# Reshaping an antibody against a bacterial response regulator

A glutamate on a helix of the target, a response regulator from Antarcticirhabdus aurantiaca, lay within reach of both chains of the starting antibody Fv. Around it spread a site built from helices, strands and loops.

Target, possibly one domain of the protein: MTHDSMDQEPRNAFRPQPPSLRNKRVLVVEDDFFVAEETVRDFEDFGAEVVGPVSSLTLAFDVVLNGQAIDGAVLDINLLGERVFPLVDVLRRRGVPCVFATGYDRWTVPTDYQSVPLLQKPVVTAEVARALFG

Starting design: VH: QVQLQQPGAELVKPGASVKLSCKASGYNLDYIYIHWVKQRPGRGLEWIGRIDFLFGRTKYNEKFKSKATLTVDKPSSTAYMQLSSLTSEDSAVYYCARRNPVRPANSLYWGQGTTVTVSS VL: QAVVTQESALTTSPGETVTLTCRSSTGAITDSNNVNWVQEKPDHLFTGLIGGTSNRLPGVPARFSGSLIGNKAALTITGAQTEDEAIYFCALRDANIWVFGGGTKLTVL

Every structure and binding outcome here came from computation, and nothing was measured. HC and LC mark the antibody's heavy and light chains, each numbered sequentially, and residues without either label belong to the target.

## The helix around E44 and its surroundings

The first variant combined HC L54Y, HC F55M, HC P104N and LC D94W. Originally, HC L54 grazed F33 and P53, while HC F55 nestled against F33, A36, E37 and P53. HC P104 rested on G67, and LC D94 made a salt bridge with R22 and a hydrogen bond to N23. Predicted affinity fell sharply, and no reliable complex emerged. Losing aromatic packing or a charge pair could have been responsible, but no swap could be singled out.

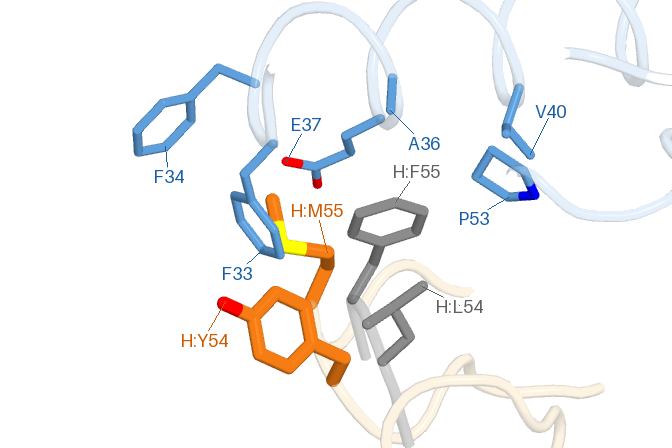
HC F55M and HC L54Y are laid onto the earlier pose near F33, A36, E37 and P53, with old side chains gray, new ones orange and target residues blue. Each close-up shows one of several predicted models, with close polar atoms joined by dashes; only those that persist from model to model count as bonds in the text.

HC R50H replaced an arginine that formed a salt bridge with E44, the helix glutamate. This variant came out far behind the start in the prediction, with no dependable pose. Histidine is shorter and mostly neutral, so it probably complemented the acid poorly.

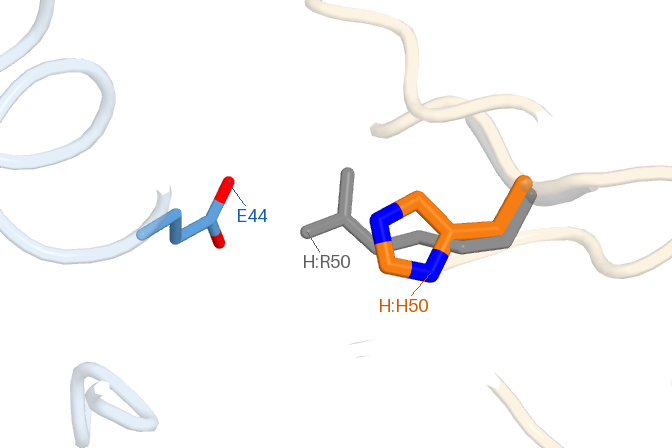
HC R50H is overlaid on the earlier pose beside E44.

Another variant joined HC L54G and HC F55R, at the patch around F33 and P53, with LC R93H and LC D94E, where the old residues paired with E49 and R22, respectively. Computed binding went down steeply, and the antibody's placement became uncertain. A charge on a largely nonpolar patch or disturbed salt bridges might explain this.

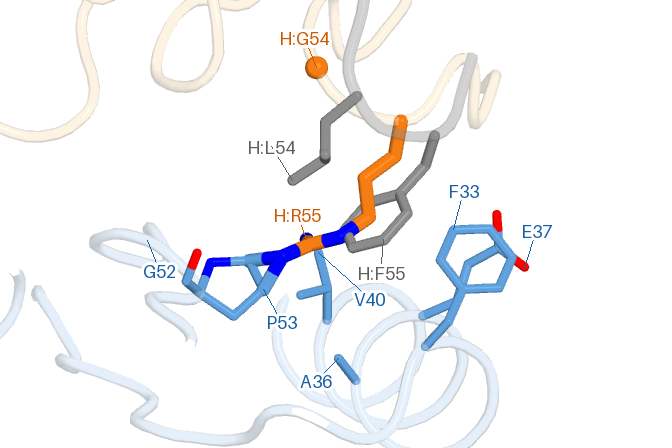
HC F55R and HC L54G appear with F33, A36, E37, V40 and P53.

HC R57Y removed an arginine that lay against R41, hydrogen-bonded to its backbone, and formed salt bridges with E44 and D45. Predicted affinity dropped heavily, leaving no trustworthy pose. Tyrosine can pack and donate a hydrogen bond, but the acids likely needed a positive partner.

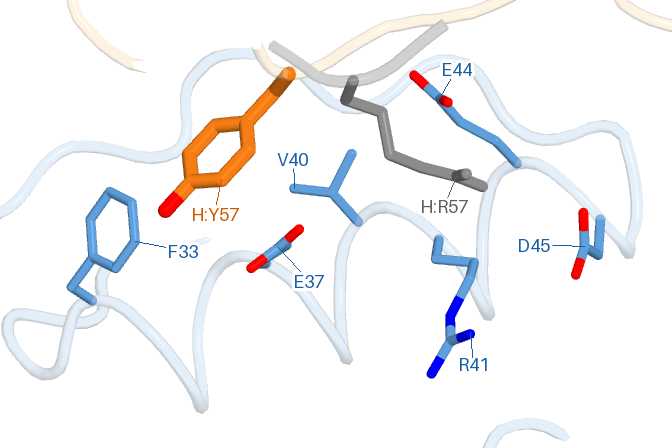
HC R57Y is placed on the earlier pose near R41, E44 and D45.

## The loops around G52, Q68 and R22

HC P101T, also made from the starting design, changed a CDR-H3 proline that only brushed V51 and Q68. Predicted affinity rose greatly, making this the best design so far. The threonine hydrogen-bonded to the backbone of G52, while HC F55 gained packing on V40 and HC P104 left G67. Unlike proline, threonine can donate hydrogen bonds, and it may also have let the loop settle differently.

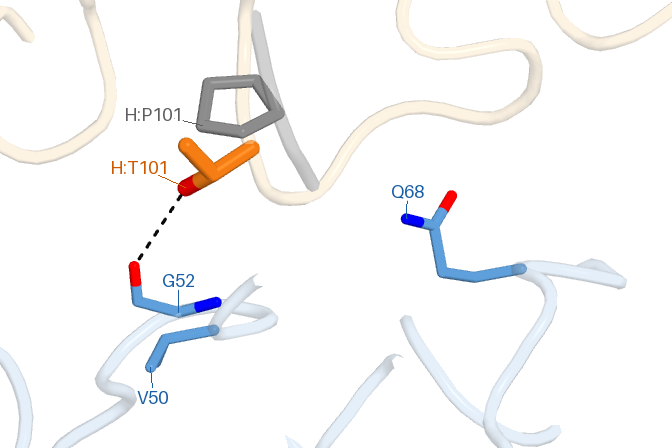
HC P101T is shown with V50, G52 and Q68.

With that threonine carried forward, LC D94Y replaced the aspartate holding R22 and N23. Computed binding went far down, and the complex could not be modelled reliably. A bulky, neutral ring presumably could not stand in for a compact acid beside the target's arginine.

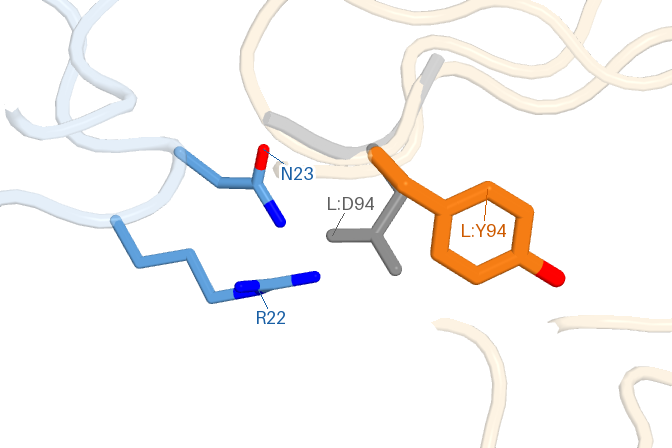
LC D94Y is superimposed on the earlier pose beside R22 and N23.

HC R103S shortened an arginine that had paired with D62 at the start but now merely skimmed Q68. The variant came out ahead in the prediction and became the best design so far. Serine touched Q68 just as lightly, so the contacts did not explain the gain.

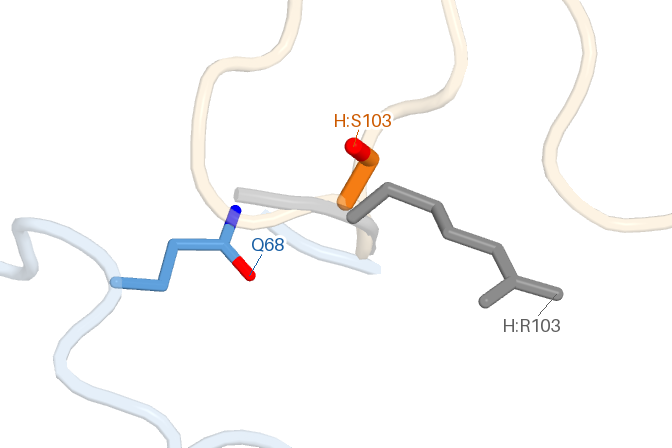
HC R103S appears next to Q68.

On this background came HC Y33M, HC S103L, HC P104N and LC N96T. HC Y33 had packed against and hydrogen-bonded to E44, HC S103 had grazed Q68, and HC P104 had leaned on N66. LC N96 had rested against E44 and hydrogen-bonded to the backbones of E44 and A48. Predicted affinity plunged, with no convincing pose. Lost hydrogen bonds around E44 were a plausible cause, though the swaps were not tested separately.

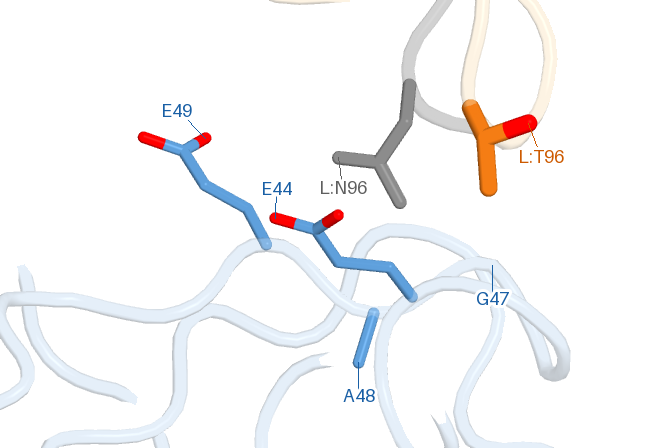
LC N96T is laid onto the earlier pose near E44, G47, A48 and E49.

## The surface around P53 and the neighboring acids

HC Y31E put an acid in place of a tyrosine that lay against G52 and L59. It finished far behind the best design so far in the prediction and had no settled placement. Glutamate probably suited the nonpolar L59 poorly, and it brought negative charge toward an already acidic target.

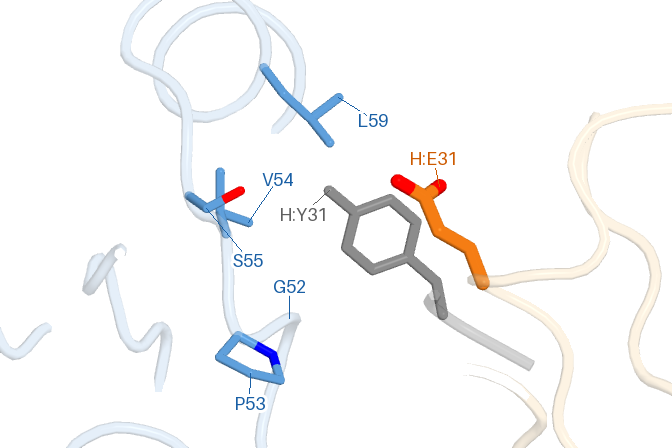
HC Y31E is overlaid on the earlier pose near G52, P53 and L59.

HC F55Y added a hydroxyl to the ring seated among F33, A36, E37, V40 and P53. Computed binding went down. Tyrosine gained a hydrogen bond to the E37 backbone but lost V40, and HC Y33 stopped packing against E44. The new bond apparently did not repay the lost packing.

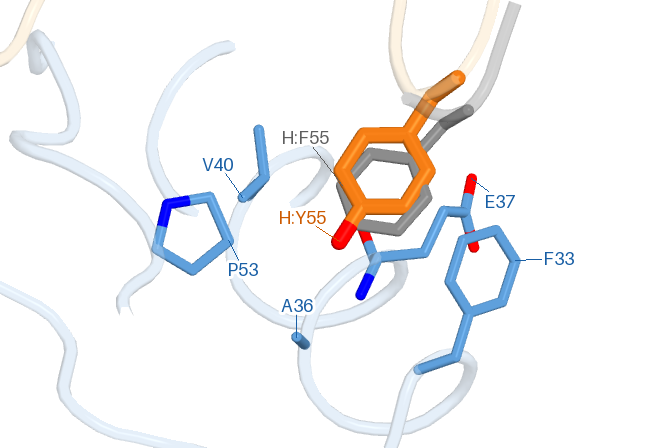
HC F55Y is shown among F33, A36, E37, V40 and P53.

HC R57E reversed the charge of the arginine that now lay along R41 and paired with E44. Predicted affinity fell a long way, and no credible complex was found. Repulsion from E44 and D45 was likely, although the earlier tyrosine suggested that simply losing the positive charge was costly.

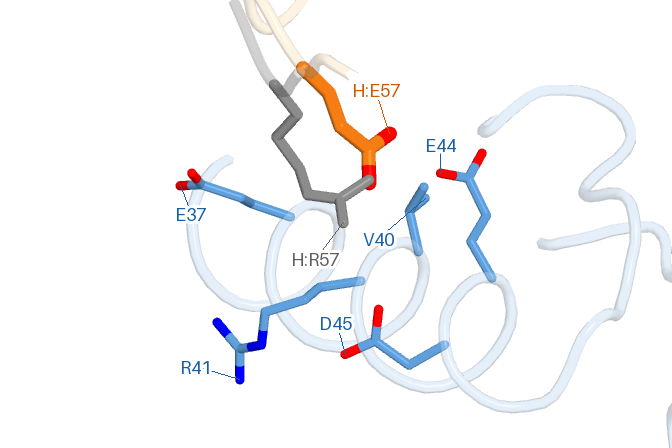
HC R57E is set on the earlier pose beside R41, E44 and D45.

The next variant carried HC F55K, HC P104V, HC N106S and LC N96K. The old residues had, respectively, covered the F33 patch, rested on N66, hydrogen-bonded to E49, and held the backbones of E44 and A48. Computed binding went down drastically, leaving the pose unresolved. Burying lysine in the phenylalanine's place may have hurt, but any of the swaps could have contributed.

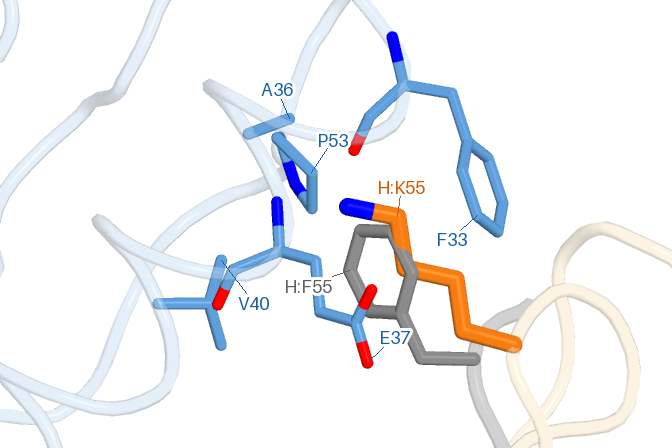
HC F55K is superimposed on the earlier pose near F33, A36, V40 and P53.

HC F55N, made alone, exchanged the ring on that same patch for a small amide. The prediction put it far behind, without a reliable pose. Asparagine was probably too short and polar to span the surface from F33 to V40 and P53.

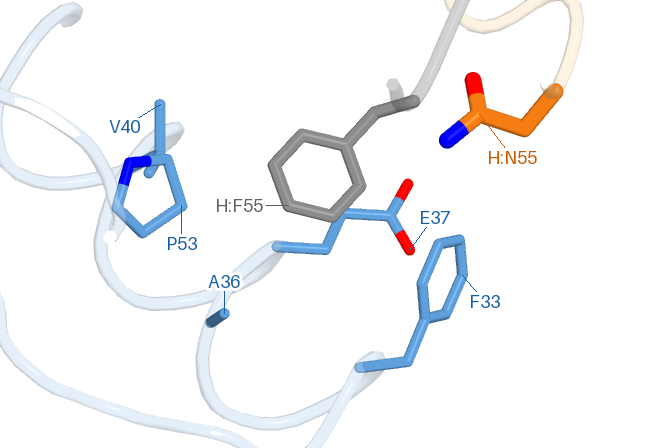
HC F55N is placed on the earlier pose among F33, E37, V40 and P53.

HC Y31H, HC A105D, HC N106Q and HC L108F were introduced together. HC Y31 had packed against G52 and L59, and HC N106 had hydrogen-bonded to E49, while the other two had no lasting target contact. Predicted affinity rose, and all four swaps entered the best design so far.

Histidine kept G52, gave up L59 and hydrogen-bonded to the P53 backbone. HC Q106 only brushed E49 and Q68, HC D105 and HC F108 made no consistent contact, and HC Y33 lost its packing on E44. A ring able to both pack and hydrogen-bond may have suited the target's loop, but the gain belonged to the whole set.

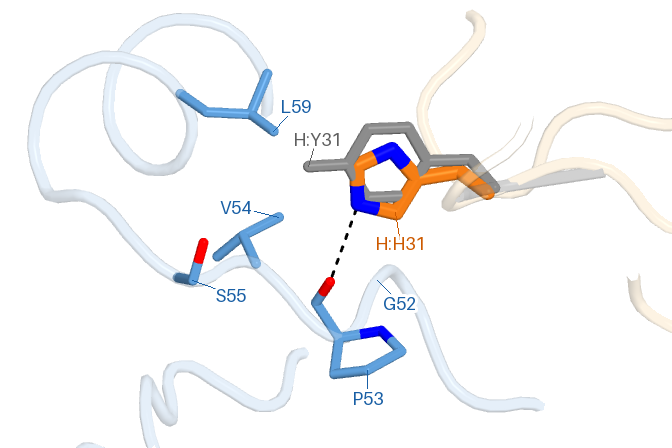
HC Y31H appears with G52, P53, V54, S55 and L59.

From there, HC R50K substituted lysine for the arginine salt-bridged to E44. Computed binding held about level, and the swap was not kept. Lysine scarcely reached E44, and LC A95 no longer rested on R22. Set beside the earlier histidine at this position, the result suggested that nearby positive charge mattered more than the exact salt bridge.

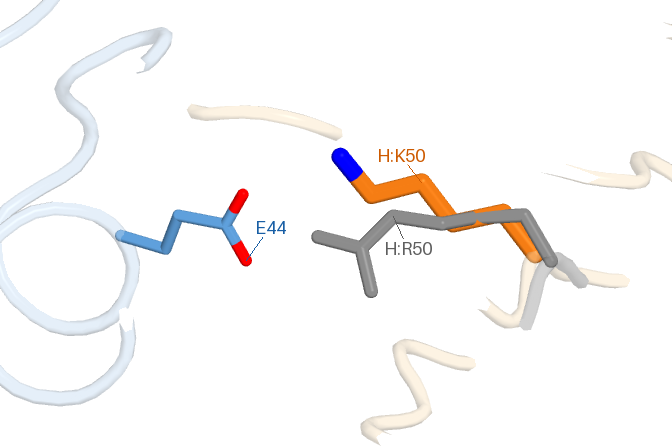
HC R50K is shown beside E44.

HC F55H put an imidazole where the phenyl ring met F33, A36, E37, V40 and P53. Predicted affinity fell steeply, and the antibody could not be placed with confidence. Aromatic character alone seemed insufficient when the ring was smaller and more polar.

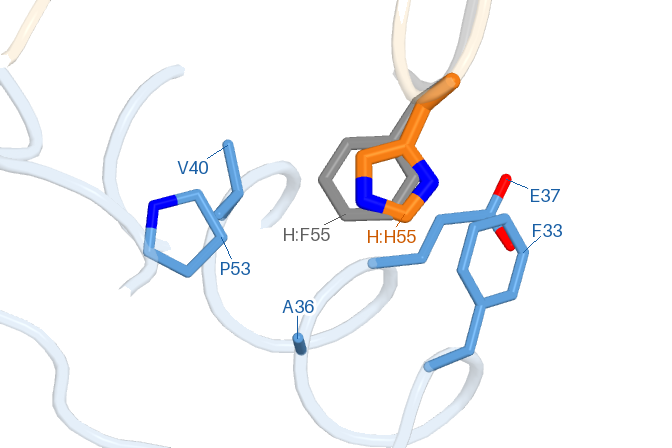
HC F55H is overlaid on the earlier pose near F33, A36, V40 and P53.

## The whole interface

The best design overall came out far ahead of the start in the prediction and had a confidently modelled interface. It carried HC Y31H, HC P101T, HC R103S, HC A105D, HC N106Q and HC L108F, with the light chain unchanged.

Final design: VH: QVQLQQPGAELVKPGASVKLSCKASGYNLDHIYIHWVKQRPGRGLEWIGRIDFLFGRTKYNEKFKSKATLTVDKPSSTAYMQLSSLTSEDSAVYYCARRNTVSPDQSFYWGQGTTVTVSS VL: QAVVTQESALTTSPGETVTLTCRSSTGAITDSNNVNWVQEKPDHLFTGLIGGTSNRLPGVPARFSGSLIGNKAALTITGAQTEDEAIYFCALRDANIWVFGGGTKLTVL

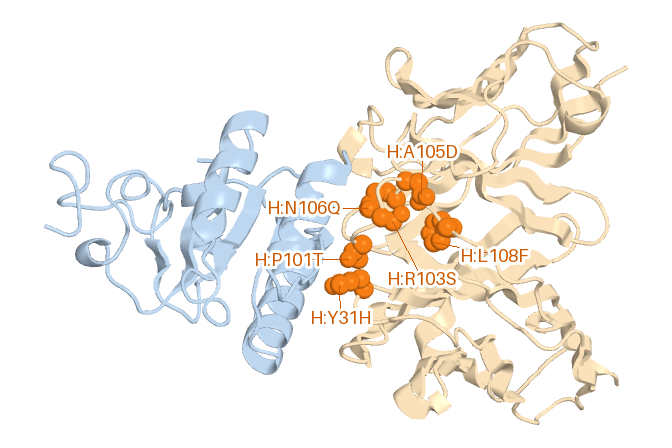
The final complex shows the target in pale blue and the antibody in pale orange, with side chains that differ from the start as orange spheres.

The predictions favored a nonpolar ring, HC F55, on the patch formed by F33, A36, V40 and P53, with HC L54 alongside. They also favored positive side chains at HC 50 and HC 57, facing the acidic helix around E44, and the compact acid LC D94 beside R22 and N23. HC Y33 and LC N96 supplied hydrogen bonds around E44, and HC R99 and LC R93 paired with E49, though none of these was tested alone.

The clearest predicted gain came from a small hydrogen-bonding side chain, HC T101, against the G52 backbone. Serine was preferred to arginine at HC 103, while histidine at HC 31 was supported only as part of a combination. By these predictions, a binder should avoid polar replacements at HC 55, an acid at HC 31, and the loss of charge at HC 50, HC 57 or LC 94.